# Editing a minibinder against a Mixta acetyltransferase

The surface this binder covered was a stretch of loop, rich in hydrophobic side chains, together with neighbouring strands that carried both positive and negative charges. It belonged to our target, the ribosomal-protein-serine acetyltransferase from Mixta.

Here is the target sequence: MEIYLRPMLAADAADYAAAINESLFSLQPWMSWAHENYQPEEAVEWFRLIDRQREKGEANEMGIFAASDDRFLGAAGIRYRQTPEENSAIGYWVRQKEQRKGIAHQAVMQLAREGFRRPEINIIEILAAEDNHASRAVALSCGARLIGLRYGLIVMDQGPVTAAIYHLRREDFLQR

And here is the starting minibinder, 71 residues long: MKKLKDMTEKEIVDEIVKTVKELKEKHGLPGPVFQSRFKVVDGELKITFYNSGFSKELEEEIRKEVKKAFK

In silico complex, binder last:
Amino acid sequence: MEIYLRPMLAADAADYAAAINESLFSLQPWMSWAHENYQPEEAVEWFRLIDRQREKGEANEMGIFAASDDRFLGAAGIRYRQTPEENSAIGYWVRQKEQRKGIAHQAVMQLAREGFRRPEINIIEILAAEDNHASRAVALSCGARLIGLRYGLIVMDQGPVTAAIYHLRREDFLQR
Amino acid sequence: MKKLKDMTEKEIVDEIVKTVKELKEKHGLPGPVFQSRFKVVDGELKITFYNSGFSKELEEEIRKEVKKAFK
Repeated sequence: MEIYLRPMLAADAADYAAAINESLFSLQPWMSWAHENYQPEEAVEWFRLIDRQREKGEANEMGIFAASDDRFLGAAGIRYRQTPEENSAIGYWVRQKEQRKGIAHQAVMQLAREGFRRPEINIIEILAAEDNHASRAVALSCGARLIGLRYGLIVMDQGPVTAAIYHLRREDFLQR
Repeated sequence: MKKLKDMTEKEIVDEIVKTVKELKEKHGLPGPVFQSRFKVVDGELKITFYNSGFSKELEEEIRKEVKKAFK
């Protein structure tokens, strides 16, 4: 299905919270922020934080929407590196009912195109829990390369887990 | 206290997790979940937080407090 990305607004908060609450089974094992009984007020505060980050050029966290009917599908964002020692990173999630429709792939590709417009960015990272096969498959489908596995880069309620590290490289992305 | 060079990756991770938990509790913030990268550069621990929802101020406070755990 065709998607578009835009900043999430206060009017989206109810749909955002509903999407999290209905997606807990698929999100909670892998997504550090998912919890039972997520409230729209939490979404509003999150939207304010990410708006500030966007205004400062530090990150661009977006809602994913269906082009056909504007329904909320999930979220994806890029965090830009702040020092030469860092890499920029992309994260994403898709509501459970909308998974396996190429939605995350399209969102990652659009954000990577945005990120590589910055000439200093040659690498964009994607971290996925080792056992999060769906997230890992999305990274691979976008042409990212597996760099390695590292303990403790992702920390969940039950504790740190091993993360797979993927790199989207500018040179590979530009050939697509 | 161990020197940073003598710490394992697990020990470094456990210290970061402990510090994040303590500071989030201090500030009345929810749970300790986050994503990060770290590396040792010129004897110093460098930590980057990814999509954590942390303010820049909190990130810096975490970095300061983690450094107190080693020589």

At the outset, the binder's first strand made backbone hydrogen bonds to L153 and V155 in that target loop. Its first helix lay over target Y151, and its second helix reached target R79.

Every structure and binding outcome here was predicted by computer, and none was measured. A script chose the edits, and each mutant was built from and compared with the best design up to that point, which I'll call the baseline. Edited positions always belong to the binder.

## E9→R/Y50→D

Let's begin with E9, in the first helix, which formed a salt bridge with target R150. Y50, in a loop, rested against target A89 and L127 and hydrogen-bonded to E125.

Following E9→R/Y50→D, the binder was predicted to bind far less tightly. It could not be placed reliably on the target, so there were no new contacts to inspect. Charge repulsion is a reasonable guess, with arginine facing R150 and aspartate near E125.

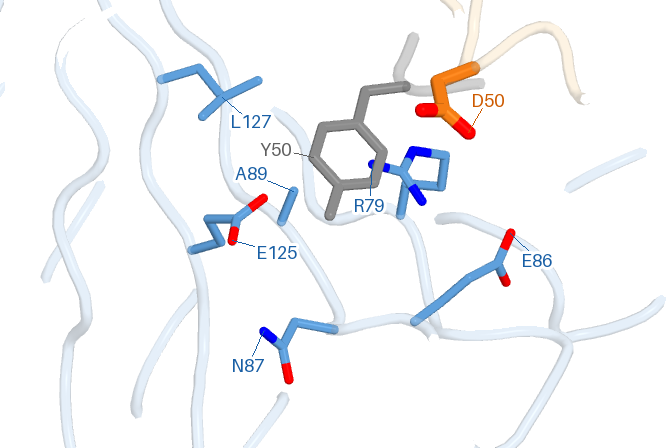
Y50→D near target R79, E86, A89, E125 and L127, with the old side chain gray, the new one orange and target residues blue. Throughout, dashed lines are the polar contacts of just the one model drawn; the text counts only contacts that most of the models share.

## F34→V/F38→I

Both phenylalanines sat in the first strand. F34 lay against target V155 and shared a backbone hydrogen bond with it, while F38 touched target L153.

The computed verdict was a severely impaired binder, with no trustworthy bound structure. Smaller, branched side chains may have covered the loop poorly, though either edit could have been responsible.

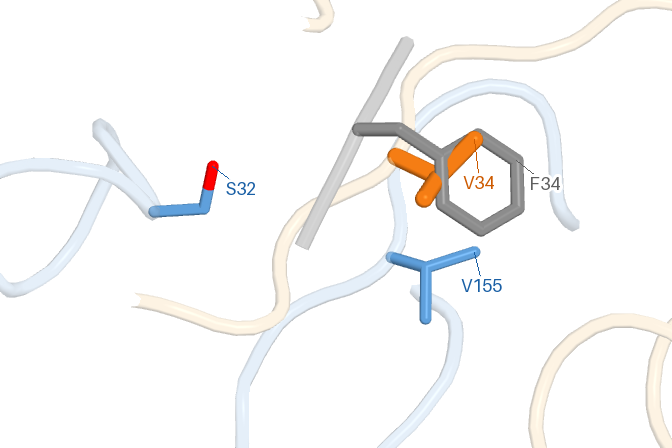
F34→V with target S32 and V155.

## S36→D/F49→L

S36, in the first strand, paired its backbone with target L153. F49, in the second, made a backbone hydrogen bond to target R79.

These substitutions were predicted to reduce affinity sharply, and the binder's placement was uncertain. Aspartate generally suits strands poorly and might have disturbed the pairing, but we can't separate that from the loss of the ring at 49.

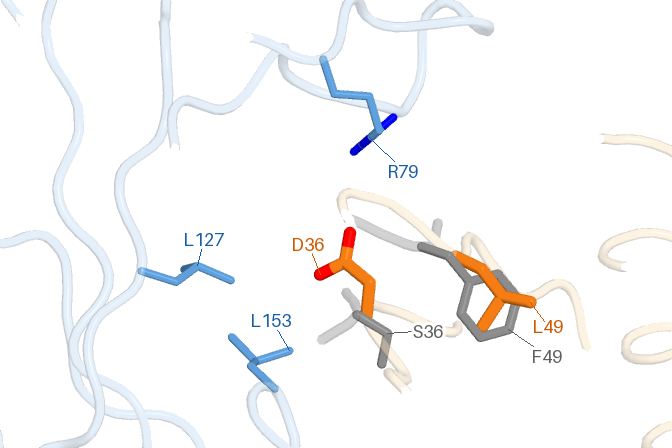
S36→D/F49→L with target R79, L127 and L153.

## F38→M/E59→N

Here F38, the neighbour of target L153, changed along with E59, a second-helix residue that formed a salt bridge with target R79.

The edits made the binder much worse in the prediction, again without a dependable complex. Asparagine cannot form a salt bridge, which offers one possible explanation, and flexible methionine may have added to the cost.

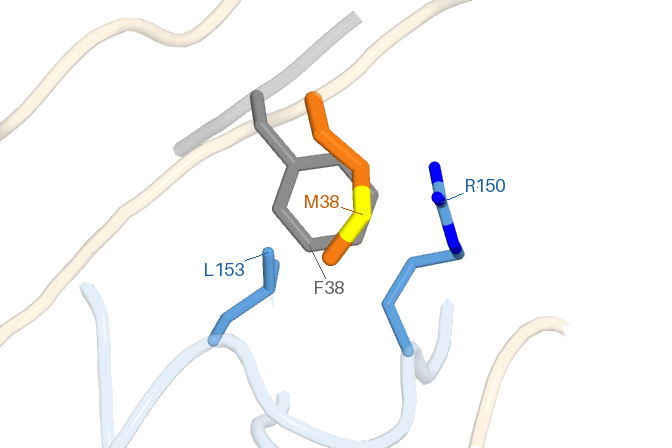
F38→M with target R150 and L153.

## Y50→L/G53→E

Y50 touched target A89, L127 and E125. G53, in the same loop, only grazed target W46 and L49.

This mutant was expected to bind less avidly than the baseline. L50 retained only the L127 contact, and E53 leaned on target W46. Elsewhere, binder R37 and F38 let go of target L153. Losing tyrosine's hydrogen bond may have mattered, as may replacing a flexible glycine.

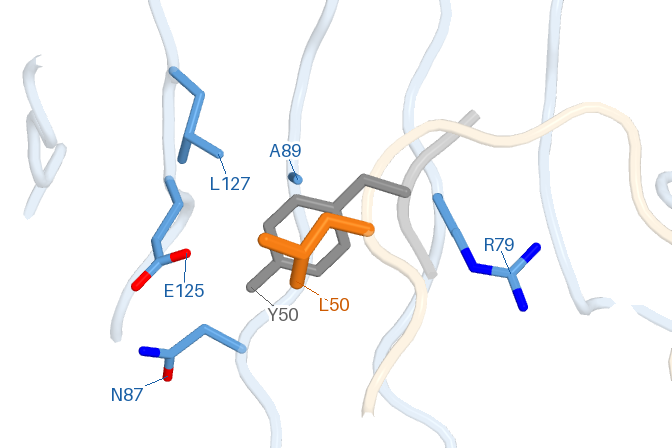
Y50→L with target R79, A89, E125 and L127.

## F34→Y/S36→Q

Now back to the first strand, where F34 paired with target V155 and S36 with target L153.

After F34→Y/S36→Q, the binder showed a predicted gain in affinity, and this became the baseline. It shifted on the target but kept both backbone pairings. Y34 still covered V155, while Q36 reached V155 too and hydrogen-bonded to the backbone of target G152. Binder D14 also gained a hydrogen bond to target Y151. Glutamine's longer reach is an appealing explanation, although the edits were never separated.

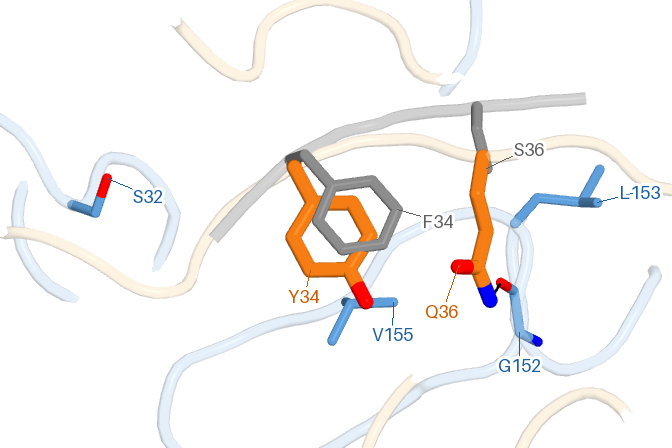
F34→Y/S36→Q with target S32, G152, L153 and V155.

## P32→G/V33→G

Just before that strand, loop residue P32 touched target D157, and V33 touched target S32 and M156.

With both glycines, the binder was predicted to bind more tightly, so they were carried forward. G32 made a backbone hydrogen bond to D157, G33 paired with the backbone of target S32, and the side chain of binder Q36 traded V155 for L153. Removing the side chains probably let the main chain approach its partners.

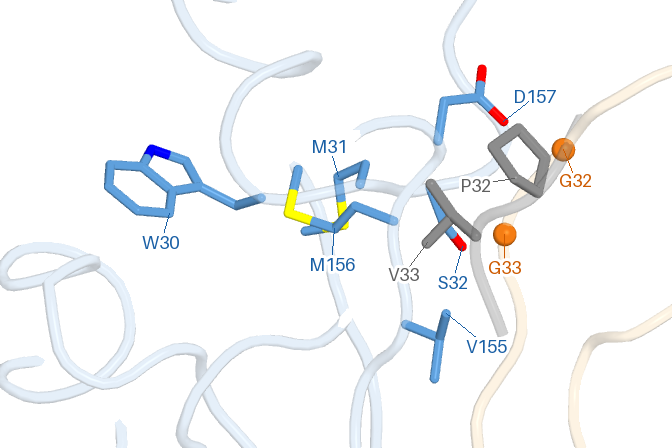
P32→G/V33→G with target S32, M156 and D157.

## K21→R/S52→L

Neither K21, in the first helix, nor S52, in the loop after the second strand, had a lasting contact with the target.

The modelled verdict was an equivalent binder, and the baseline stayed. R21 remained unengaged. L52 nestled against target W46, E61 and R79, with a backbone hydrogen bond to Q53. But the binder shifted, and its D14 and Y50 lost hydrogen bonds, so gains and losses may have cancelled.

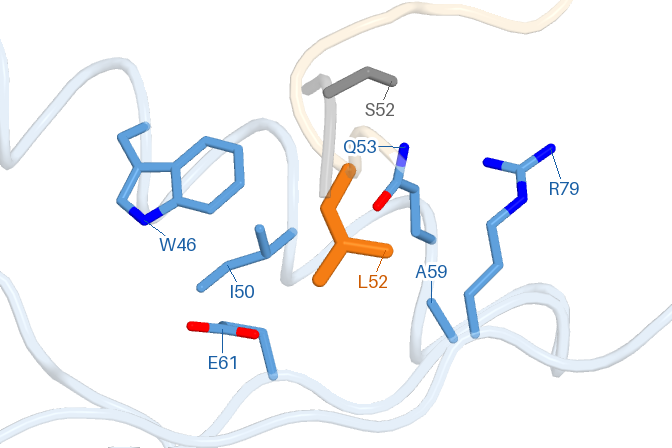
S52→L, with the old binder laid onto the new pose, beside target W46, Q53, A59, E61 and R79.

## Y34→L/Y50→W

Y34 lay against target V155. In this baseline, Y50 touched target R79 and hydrogen-bonded to E86.

The pair was predicted to reduce affinity greatly. The binder moved, with L34 keeping the V155 contacts and W50 keeping R79 but lacking the bond to E86. Binder Q36 also lost its side-chain contact with target L153. Losing either the ring at 34 or the hydroxyl at 50 might have contributed.

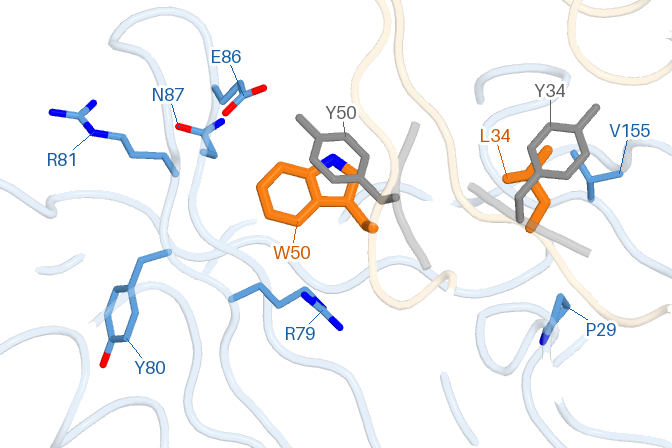
Y34→L/Y50→W with target R79, E86 and V155.

## E9→N/R37→K

E9 held its salt bridge with target R150. R37, in the first strand, formed one with target E125 and touched L127 and L153, but also sat near positively charged R79.

The edits made no real difference to computed binding and were set aside. N9 only brushed R150 and Y151, while K37 kept just the E125 bridge. So the bridge at position 9 seemed dispensable here, unless lysine compensated by avoiding R79.

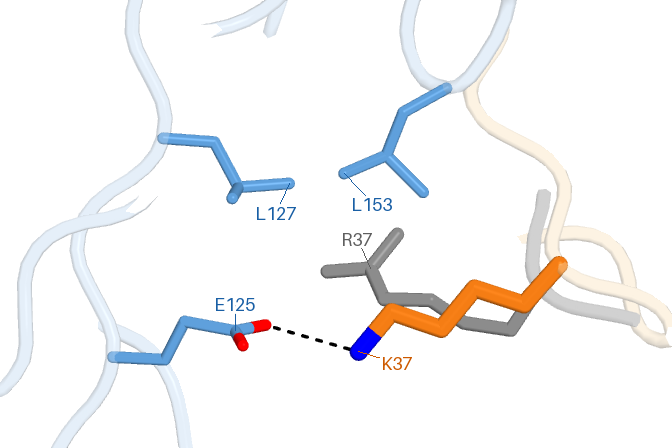
R37→K with target E125, L127 and L153.

## L23→E/F38→T

L23, in the first helix, had no persistent target partner, and F38 by now only skimmed target R150.

This mutant was expected to bind about as well as the baseline, which stayed. Neither new residue engaged the target. Notice that replacing F38 had accompanied large losses earlier. Perhaps its role had shrunk in this arrangement, or perhaps the accompanying edits had caused those losses.

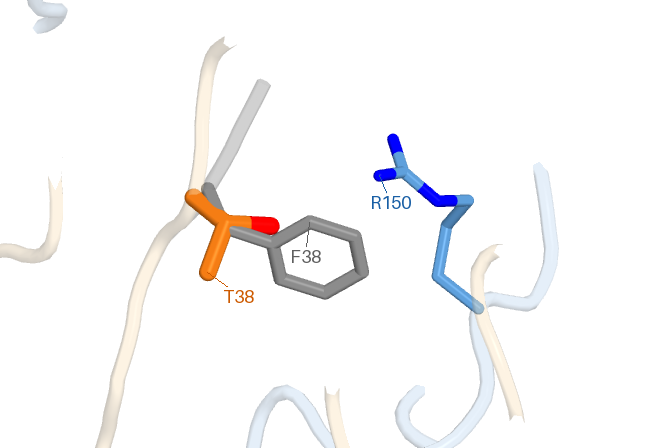
F38→T with target R150.

## R37→M/N51→D

R37 lay between an attractive charge, target E125, and a repulsive one, R79. Loop residue N51 had no regular partner.

After these edits, predicted affinity was on a par with the baseline, and neither was kept. M37 gave up the salt bridge and settled against target L153 and I165, while D51 grazed target W33. Binder F38 and K39 gained contacts as D14 and Y50 lost hydrogen bonds, suggesting an even trade.

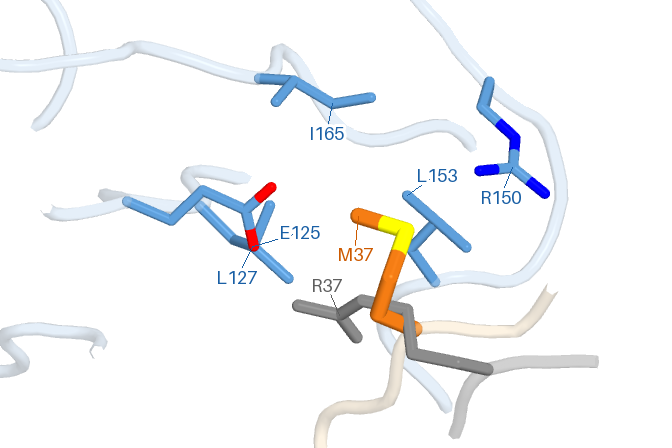
R37→M with target E125, L127, L153 and I165.

## G32→S/Q36→R

G32 hydrogen-bonded through its backbone to target D157. Q36 bonded to the backbones of target G152 and L153 and rested against L153.

Following this pair, the binder was predicted to bind far less tightly. Binder S32 touched target W33 and lost the D157 bond. R36 kept glutamine's contacts and added a bond to the backbone of target Y151. Position 32 may have needed glycine's freedom, or the new charge may have been costly, but the contacts alone don't explain so large a drop.

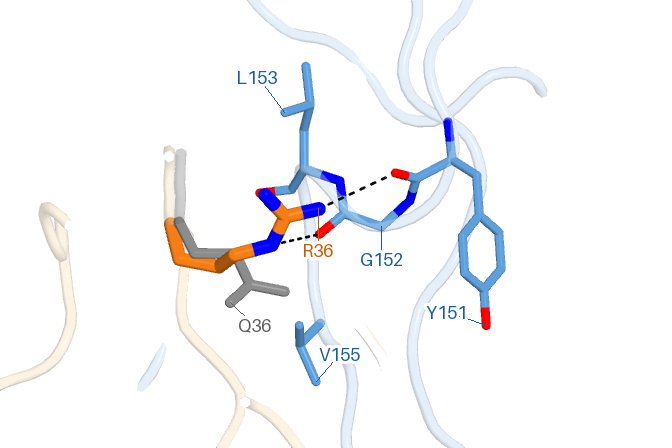
Q36→R with target Y151, G152, L153 and V155.

## S52→L/F54→M

S52 and F54 shared a loop, and neither was in sustained contact with the target.

The computed verdict was an equivalent binder, leaving the baseline in place. Neither replacement found a partner, which plausibly explains the result. Evidently leucine at 52 did not always reach the target.

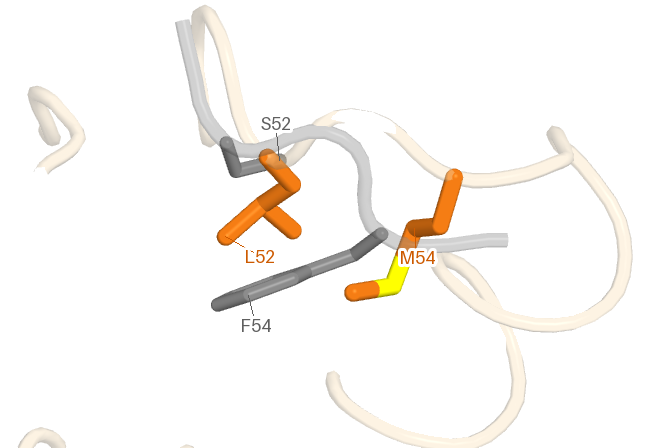
S52→L/F54→M, with no target residue near enough to be drawn.

## R37→M/S52→L

Here two familiar edits met. R37 had its bridge to target E125, its contacts with L127 and L153, and its proximity to R79, while S52 was unengaged.

Together they were predicted to enhance affinity, giving a new baseline. M37 lay against target L153 and I165. L52 fitted among target W46, Q53, A59, E61 and R79, with a backbone hydrogen bond to Q53. Binder F38 and K39 gained contacts, though D14 and Y50 lost hydrogen bonds. Each edit had been neutral with other partners, so the benefit may have required both new patches of nonpolar contact.

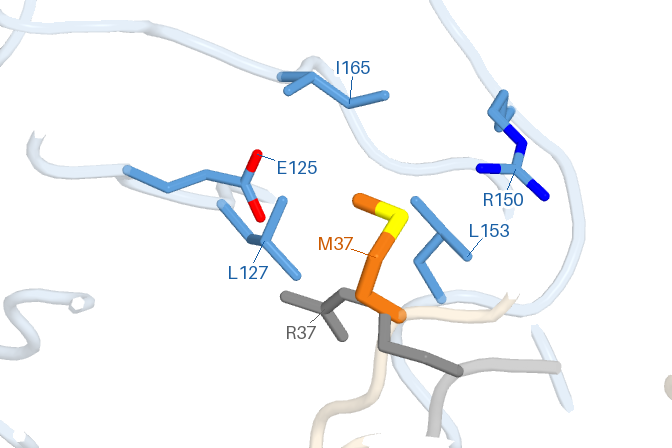
R37→M with target E125, L127, L153 and I165.

## D14→N/Y34→W

D14, in the first helix, now made only glancing contact with target Y151. Y34 still covered and paired with target V155.

These edits left predicted binding essentially unchanged and were not adopted. Both new residues kept their predecessors' contacts, although binder V17 lost touch with target P160. Position 34 apparently had room for a larger ring.

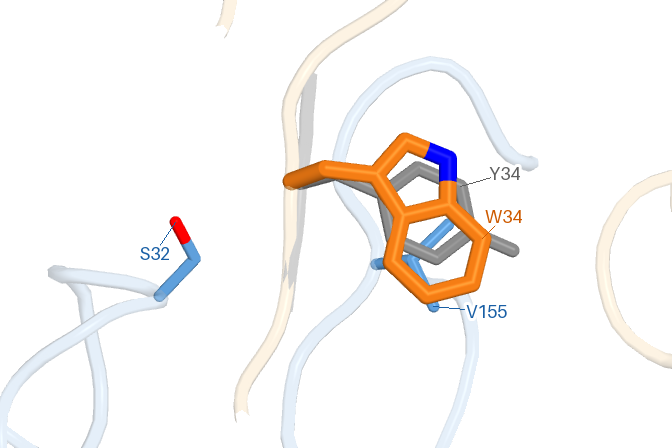
Y34→W with target S32 and V155.

## Q35→E/E59→N

Q35, in the first strand, touched target L127 and I154. E59 formed its salt bridge with target R79.

This mutant was expected to bind less avidly than the baseline. E35 took up a bridge to R79 and kept L127 but lost I154, while N59 disengaged. Binder F49 lost its hydrogen bond to R79, and K39 left target E85. Moving the negative charge apparently failed to replace the original arrangement.

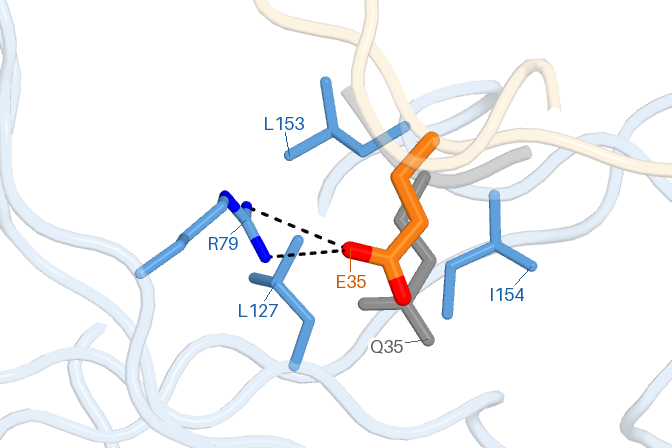
Q35→E with target R79, L127, L153 and I154.

## K10→P/Q36→Y

K10, in the first helix, rested on target Y151, and Q36 engaged target G152 and L153.

After these edits, modelled affinity matched the baseline, which was retained. P10 made only slight contact with Y151. Y36 preserved both hydrogen bonds and lay against G152 and L153, which may explain why a ring was tolerated there.

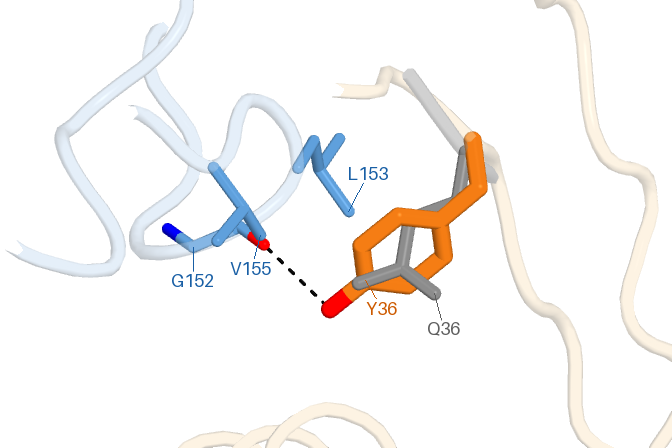
Q36→Y with target G152, L153 and V155.

## The design we ended with

The best design overall carried P32→G/V33→G/F34→Y/S36→Q/R37→M/S52→L. It was predicted to bind far better than the starting design, with a confidently modelled interface.

Here is its sequence: MKKLKDMTEKEIVDEIVKTVKELKEKHGLPGGGYQQMFKVVDGELKITFYNLGFSKELEEEIRKEVKKAFK

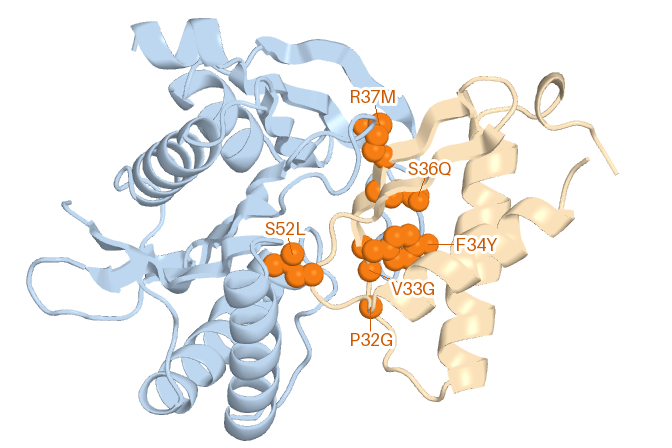
The whole final complex, with the target pale blue, the binder pale orange and side chains that differ from the start as orange spheres.

## What this target wants

So what did the predictions favor? Remember that edits came in pairs, so preferences at single positions are inferences.

At the centre, they favored a strand whose positions 34 and 36 paired with target V155 and L153. An aromatic ring suited 34, and a long, neutral hydrogen-bonding side chain, glutamine or tyrosine, suited 36. Glycines at 32 and 33 led into that strand. Methionine at 37, against target L153 and I165, was favored together with leucine at 52, beside target W46.

Around that centre, they favored keeping Q35 against target L127 and I154, and E59 opposite target R79. Y50, which ended up against target A89 and L127 and bonded to E125, was never replaced without a predicted loss. Binder V13 and V17 also covered the target loop, but went untested.

The choices to avoid, judging by the company they kept, were valine or leucine at 34, a charge at 36, serine at 32, asparagine at 59 and arginine at 9, facing target R150. And extra contacts alone did not guarantee better predicted binding, since gains in one place often came with losses in another.